Minibinder edits against aminoglycoside N(6')-acetyltransferase type 1

The target was aminoglycoside N(6')-acetyltransferase type 1, with the sequence: MTMFQDGGFLLFRRATLADVPVYARLRRELWNDDTLADHEQQIIDLLQKPETQSLILLAFSTNAACCGFAEASMRYDYVNGCTSSPVAFLEGIYVVPAERQRGVARGLVEQITHWARQNGCTELASDAELTNTDSLAMHRALGFDETERVIFFSKGLI

The starting minibinder had the sequence: DDEEIEKLKKYFIQFAKDLIAFLRKDFEENMKDDEEAQEKFKEFVKEVKEFIKKVKELEDDEEAVEELIDDFEEYLNSFFGPGAGITLIPVYQ

The predicted pose of the binder on its target:
């Protein structure tokens, strides 16, 4: 019976170095090509950036367990589909399957929006792979509008 | 309405209890030899229990309950220190 999962409180806070092991495990669920050690080092590097340029938020459910995260960065150069600068960019967002449909992703985006506005942004941008239909649906549900579709090409020179 | 306010109070109380239980585990496992940390945790439990008592005593007044939640958020930010950036958001569904 899951009726007590229909409501409660979410706690959002900035990640710290103490969070690296838990956060790396969640981060690998979103980006699974890197090792846990690679994720841990990437998180350590991100946490050294100024808070005005990088934000890592963790979400905690009513059981006080970490159930999601979002990473955002400040981008000053061109961002596809945007008309202002700087633009806050949602680099990644993940919610554990058991806590989906509980407002966690919406809460994470709301906190990132607040951070972006405090830093003078009027646009929050993101991207997703065209084949990732769950991510596309989540972005639409969170109020993002599709702006551009891009295709990258490369030619090996060896 | 009063039904939503009662849900809000219930959610707050459960969240506060869960927070104590979660942090107790961390403090007992990772800071058991740190007497200053143990004393800070005891004070934390005392303060959180006072917030639980206060919310139980409040009338079903949306503004009063929201103000208490804001006060609790402020307390959490004070306890965990500058830069924690703690935000509490109730969710009903």
């Amino acid at each position: 019976m899951t009726m007590f999962q229909d409501g409660g409180f979410l706690l959002f806070r900035r990640a710290t170095l103490a969070d690296v092991p838990v956060y790396a495990r969640l981060r690998r669920e979103l980006w699974n090509d890197d090792t846990l050690a690679d994720h841990e080092q990437q998180i350590i590097d991100l946490l050294q950036k100024p808070e005005t340029q990088s934000l890592i938020l963790l979400a905690f459910s009513t059981n006080a367990a970490c159930c999601g995260f979002a990473e955002a960065s400040m981008r000053y150069d061109y961002v596809n589909g945007c008309t202002s600068s700087p633009v806050a960019f949602l680099e990644g967002i993940y919610v554990v399957p058991a806590e989906r449909q509980r407002g966690v992703a919406r809460g994470l985006v709301e906190q990132i929006t607040h951070w972006a506005r405090q830093n003078g942004c009027t646009e929050l941008a993101s991207d997703a792979e065209l084949t990732n239909t769950d991510s596309l649906a989540m972005h639409r549900a969170l109020g993002f509008d599709e702006t551009e579709r891009v295709i990258f090409f490369s030619k090996g020179l060896i | 309405d009063d039904e939503e306010i009662e849900k809000l109070k219930k959610y707050f109380i459960q969240f506060a209890k869960d927070l104590i239980a979660f942090l107790r585990k961390d403090f007992e496992e990772n800071m058991k030899d740190d007497e200053e940390a143990q004393e800070k945790f005891k004070e934390f439990v005392k303060e959180v229990k006072e917030f639980i008592k206060k919310v139980k005593e409040l009338e079903d007044d949306e503004e009063a309950v929201e103000e208490l939640i804001d006060d609790f958020e402020e307390y959490l930010n004070s306890f965990f220190g500058p830069g924690a950036g703690i935000t509490l958001i109730p969710v009903y569904q």

All structures and binding effects described here were inferred by computation, not observed in experiments.

Trial 1 made I69M and L88V in the starting binder, the first parent sequence, and scored below it. Position 69, in the third helix, still lay against target F9, and position 88, in the binder's strand, still met target F9 and L11. Binder Y11 added a contact with target D6. Since both edited residues kept their partners, the contacts did not explain the drop, and the edits were discarded.

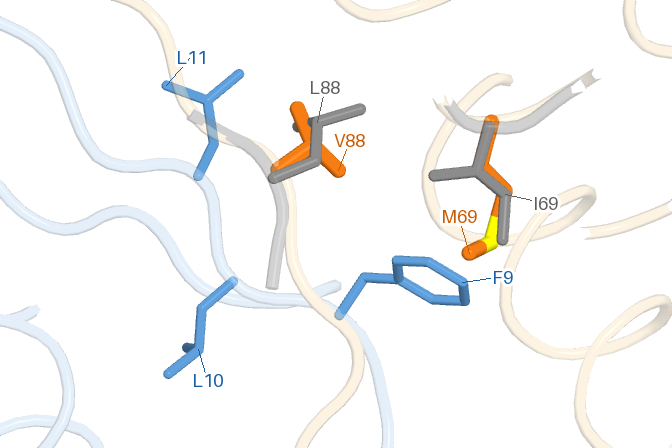
L88V and I69M beside target F9, L10 and L11, with old side chains in gray, new ones in orange and target residues in blue. Throughout, dashed lines are the polar contacts of just the one model drawn; the text counts only contacts that most of the models share.

Trial 2 combined F15Y and L88D and gave a far poorer predicted binder. In the parent sequence, F15 of the first helix and L88 of the strand both rested against target F9 and L11, whereas the variant could not be placed reliably. Burying a charged aspartate against these nonpolar residues was a likely cost, although the added hydroxyl at position 15 may also have mattered.

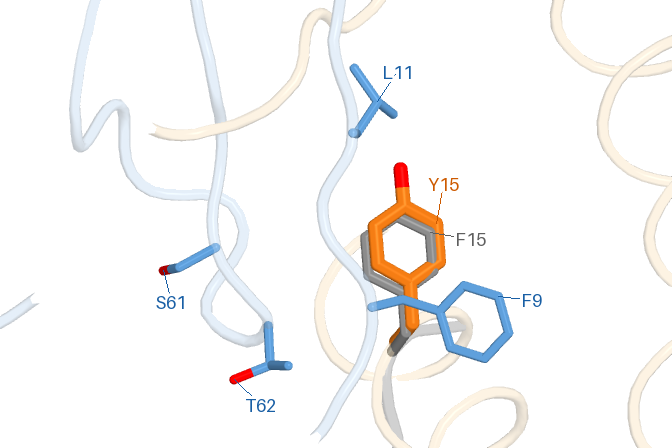
F15Y overlaid on the earlier pose, with target F9, L11, S61 and T62.

In trial 3, L8M and K10Q lowered predicted affinity. Both lay in the first helix, where position 10 had no lasting contact with the target before or after. L8 had leaned on target F9, but methionine only grazed it, and binder L88 lost its own contact with that ring. Looser packing around F9 was a plausible cause.

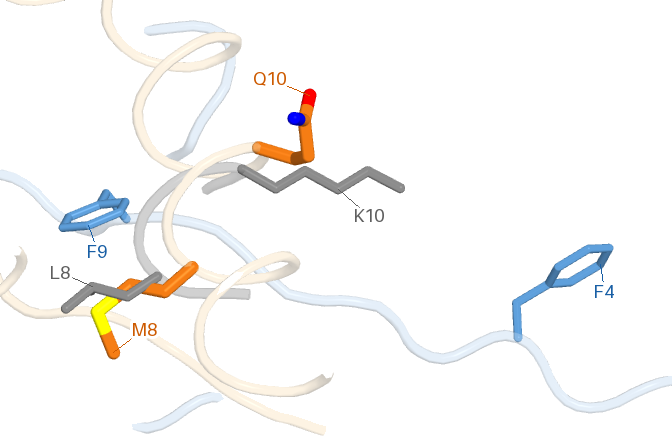
L8M and K10Q with target F4 and F9.

Trial 4 introduced N30H and T87V, and the variant scored above the parent sequence. In the strand, V87 kept the backbone hydrogen bond to target F12 and still lay against target Q111, giving up threonine's hydrogen bond to Q111. Valine has a similar shape, suits a strand and has no hydroxyl to strip of water, which may have helped. Position 30, in the first helix, made no steady target contact as either residue, but its share could not be separated. Both edits entered the parent sequence.

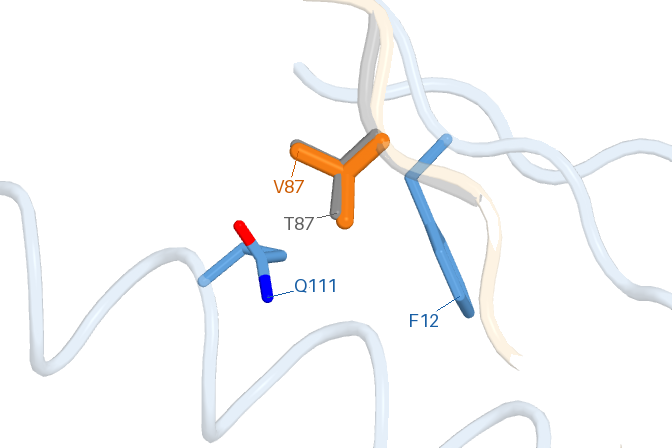
T87V with target F12 and Q111.

Trial 5 paired Y11D with I89H, and predicted affinity was much lower. Y11, in the first helix, had stretched along target D6 through F9, hydrogen bonding to D6 and the backbone of G7; aspartate kept none of this. Strand residue I89 had bonded backbone to backbone with target L10 and rested on target F12, while histidine only brushed target G8 and F9. The binder shifted, separating its D18 from target T62 and its Q93 from target D6. Disrupted strand pairing may have been responsible, but neither edit was tested alone.

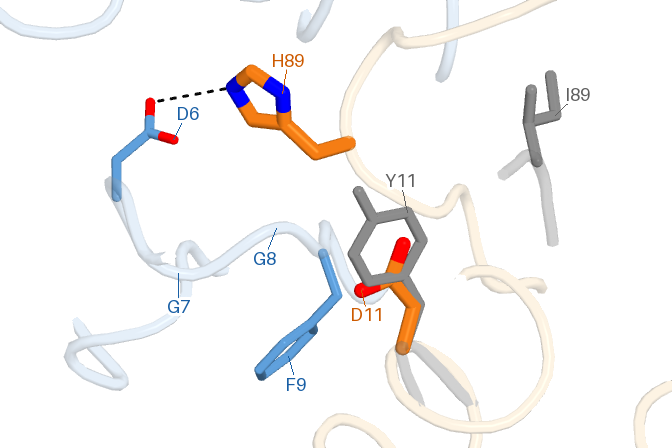
I89H and Y11D with target D6, G7, G8 and F9, the old binder overlaid on the new pose.

With G83W and G85W, the design in trial 6 was far less likely to bind, by the model. In the loop before the binder's strand, G83 had skimmed target R14 and E51, and G85 had skimmed target F12, R13 and R14. No dependable complex was predicted for the variant. The tryptophans may have been too bulky, or the loop may have needed glycine's backbone freedom.

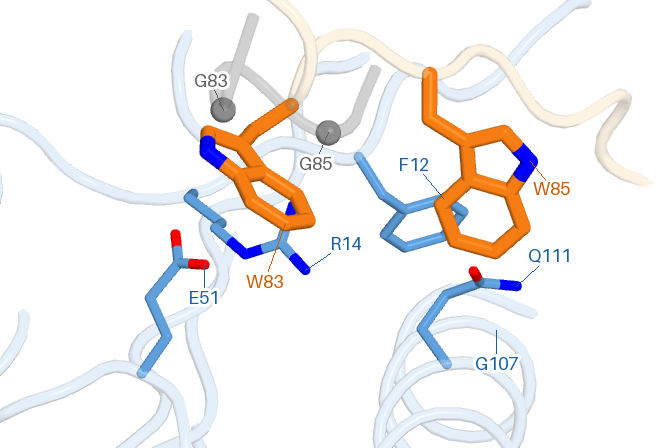
G85W and G83W overlaid on the earlier pose, with target F12, R14, E51, G107 and Q111.

Trial 7, Y11E with P90V, scored far below the parent sequence. The edits removed the tyrosine lying along target D6 through F9 and the strand proline resting on target F9, and the binder's position became uncertain. Glutamate near the acidic D6 or a poorer fit against F9 could have contributed, but the trial did not distinguish them.

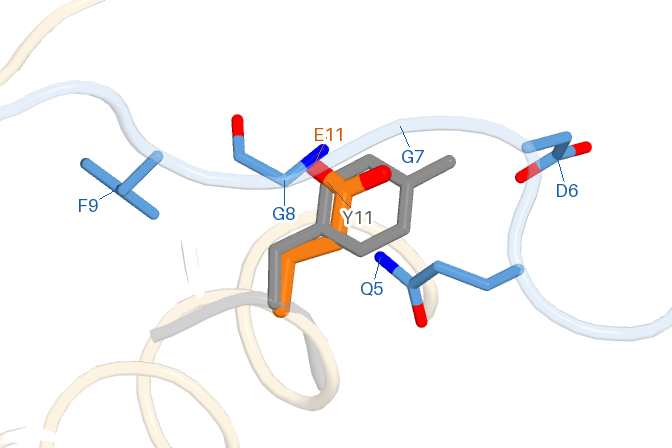
Y11E overlaid on the earlier pose, with target Q5 through F9.

Trial 8 made L76F and Q93D, producing a much poorer predicted binder. L76, in the third helix, had lightly touched target L11, and phenylalanine found no steady partner. At the binder's C terminus, D93 gained a hydrogen bond to the backbone of target G7 but put a negative charge beside target D6, a likely source of repulsion. Binder D18 also lost contact with target N63, and binder A84 lost its backbone hydrogen bond to target R14.

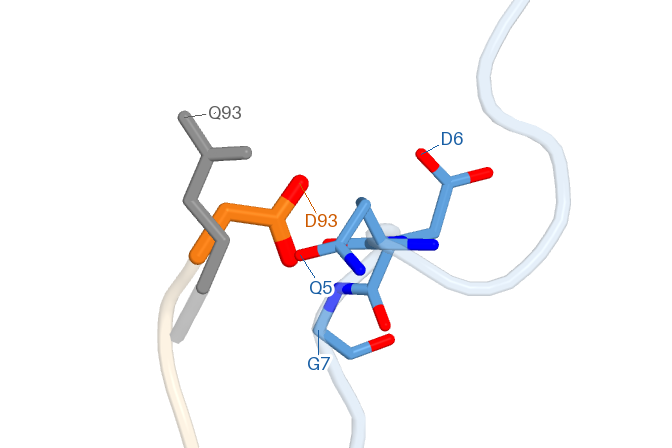
Q93D with target Q5, D6 and G7.

In trial 9, Y11D and I89N gave far lower predicted affinity. The parent sequence had Y11 along target D6 through F9 and I89 against target F12, but the variant had no trustworthy placement. Asparagine is polar and favors strands less than isoleucine does, so the result was consistent with a need for a nonpolar strand residue at 89. As in trial 5, the accompanying Y11D left this unproven.

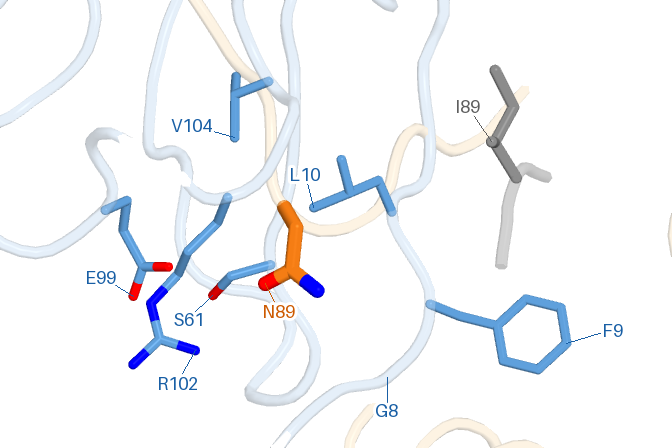
I89N overlaid on the earlier pose, with target residues including G8, F9, L10 and R102.

Trial 10 tested D18E and I69Y, which together scored far below the parent sequence. D18, in the first helix, had sat against target T62 and N63, and I69 against target F9. Both replacements were larger and may have crowded the interface or the binder's own helices, but the modelled complex was too uncertain to show how.

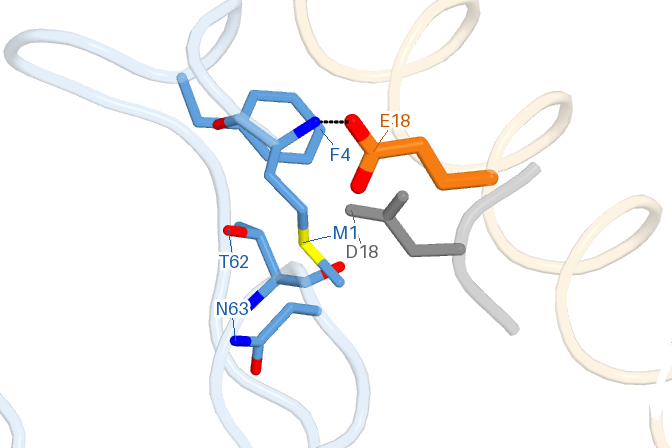
D18E with target M1, F4, T62 and N63.

Trial 11 brought F12Y and F15M into the first helix and left the design much less likely to bind, by the model. Both phenylalanines had pressed on target F9, with F15 also reaching target L11. The binder now sat differently, with Y12 off the target and M15 against target G8 and F9. This suggested that plain aromatic rings suited the nonpolar patch better than this more polar, more flexible pair.

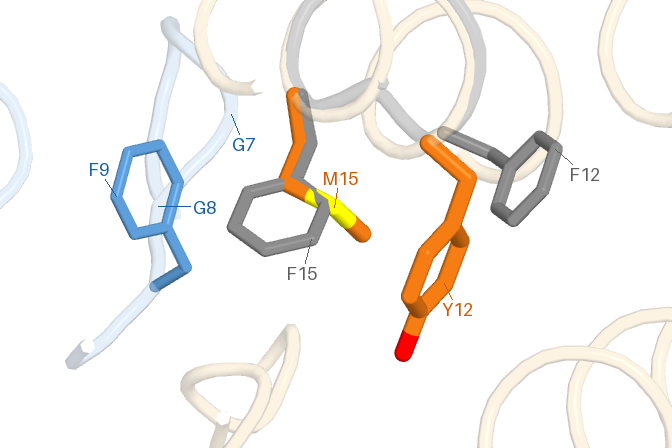
F15M and F12Y with target G7, G8 and F9, the old binder overlaid on the new pose.

A84D and I86E, in trial 12, made a far poorer predicted binder. In the loop before the strand, A84 had formed a backbone hydrogen bond with target R14, and I86 had covered target L11. Acidic residues might seem a good match for the nearby target R13 and R14, yet no reliable arrangement emerged. Any attraction was perhaps outweighed by the loss of nonpolar cover on L11.

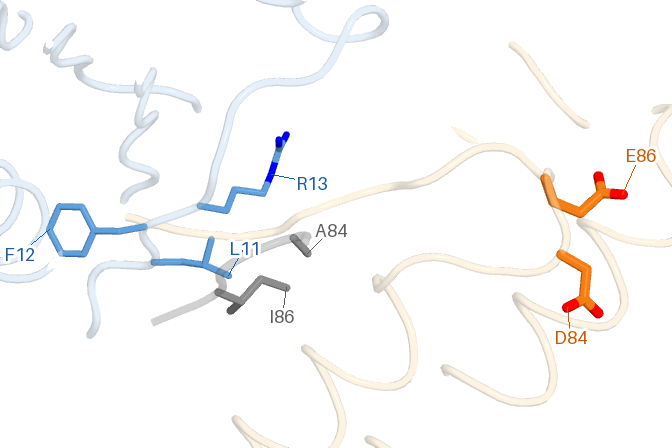
I86E and A84D overlaid on the earlier pose, with target L11, F12 and R13.

Trial 13 combined P90K and Y92S, and predicted affinity was lower. P90 had fitted against target F9, whereas lysine made only glancing contact with target G8 and F9. Position 92, just past the strand, traded a faint touch on target G7 for one on D6. Binder V91 gained contact with target G8, but binder L88 came away from F9, again pointing to looser packing around that ring.

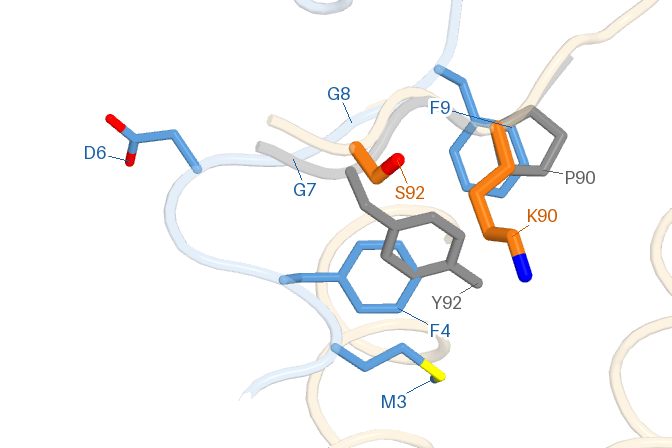
P90K and Y92S with target residues including D6, G7, G8 and F9.

In trial 14, F12Y and F22N scored far below the parent sequence. These first-helix phenylalanines had met target F9 and A64 respectively, and without them the model could not settle on a placement. Both edits added polarity to a nonpolar face, which may have harmed the interface or the fold. F12Y had now appeared in two large drops, though never alone.

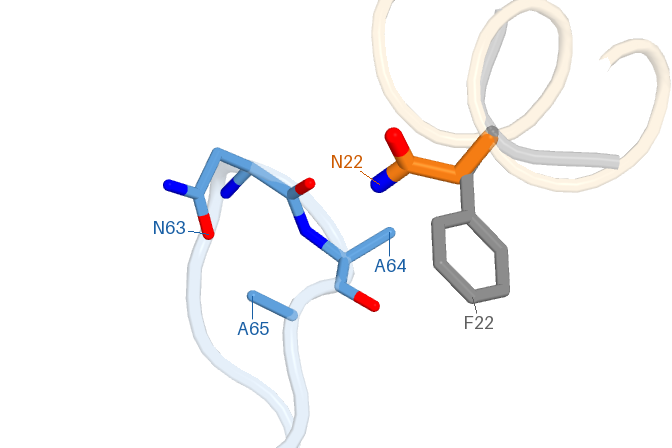
F22N overlaid on the earlier pose, with target N63, A64 and A65.

Trial 15 made D26F and E73F and gave a better predicted binder. Neither acidic residue had held a steady contact with the target. F26, in the first helix, now lay against target L11, R13 and F60, while F73, in the third, met target M3 and F4. The binder shifted so that its Y11, F12 and F15 also reached target F4, while its L8 left target F9 and its Y11 left target G7 and G8. The newly buried nonpolar surface probably outweighed those losses, though neither ring could be credited alone. The variant became the parent sequence.

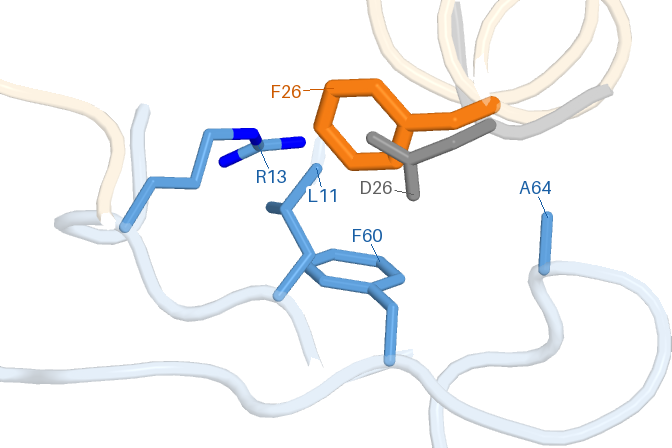
D26F with target L11, R13, F60 and A64, the old binder overlaid on the new pose.

Trial 16 added Y11D and K46E, and predicted affinity was higher. In this parent sequence Y11 rested only on target F4, a contact that aspartate kept. Position 46, in the second helix, had no lasting target contact either way. Binder V91 gained a backbone hydrogen bond to target G7 and binder Q93 settled against G7, while binder L88 lost contact with target L11. Fuller strand pairing may explain the gain, though it could not be assigned to either edit. Unlike in trials 5 and 9, I89 was intact and the tyrosine had already left target G7 and G8. Both edits were kept.

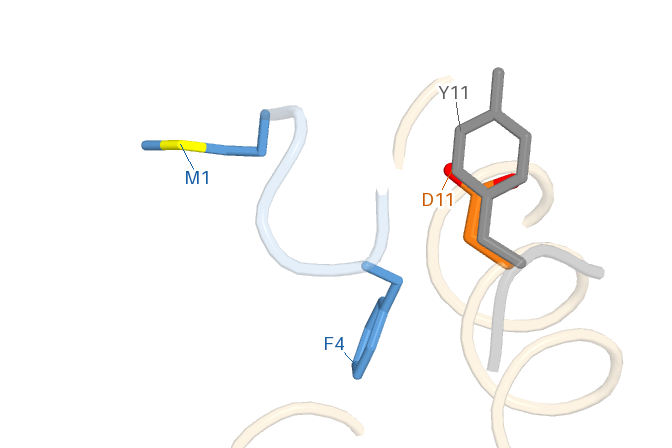
Y11D with target M1 and F4.

The best design was that of trial 16, which carried Y11D, D26F, N30H, K46E, E73F and T87V and was a far better predicted binder than the start. Its sequence was: DDEEIEKLKKDFIQFAKDLIAFLRKFFEEHMKDDEEAQEKFKEFVEEVKEFIKKVKELEDDEEAVEELIDDFFEYLNSFFGPGAGIVLIPVYQ

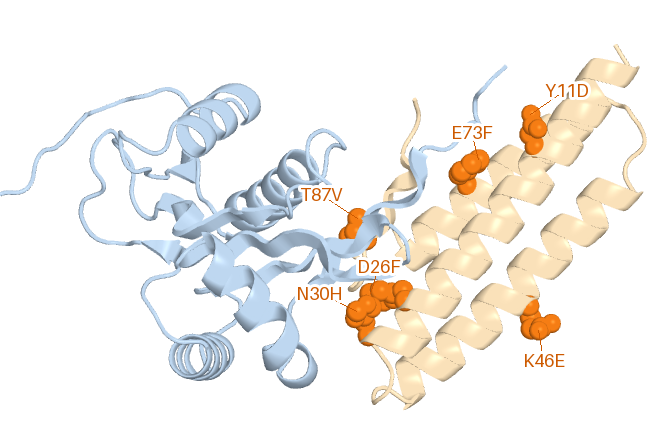
The final complex, with the target in pale blue, the binder in pale orange and side chains that differ from the start as orange spheres.

The predictions favored a binder that paired a strand with the target's strand and covered the neighboring nonpolar side chains with helices. In the confidently modelled final complex, binder V87 formed backbone hydrogen bonds with target F12, I89 with target L10, and V91 with target G7 and G8. Branched nonpolar residues suited these positions, with binder L88 and P90 against target F9 and binder I86 against target L11 and R13.

On the helices, the predictions favored phenylalanine at binder positions 12, 15, 22, 26 and 73. Binder F12, F15 and F73 gathered around target F4 together with L8 and I69. Binder F15, L19 and F22 covered target F9, and F26 reached target L11, R13 and F60. Binder H30, initially without a partner, ended up against target F60 and hydrogen bonded to target R13 and A64.

Because edits came in pairs, the warnings were tentative. The predictions disfavored polar or charged residues at binder positions 22, 86 and 88 to 90, tyrosine at 12, 15 or 69, bulky replacements for G83 and G85, and an acid at 93 beside target D6. Even mild nonpolar swaps around target F9 scored lower. Aspartate at binder position 11 appeared in both poorer and better predicted binders, so its value seemed to depend on the pose and the edits around it.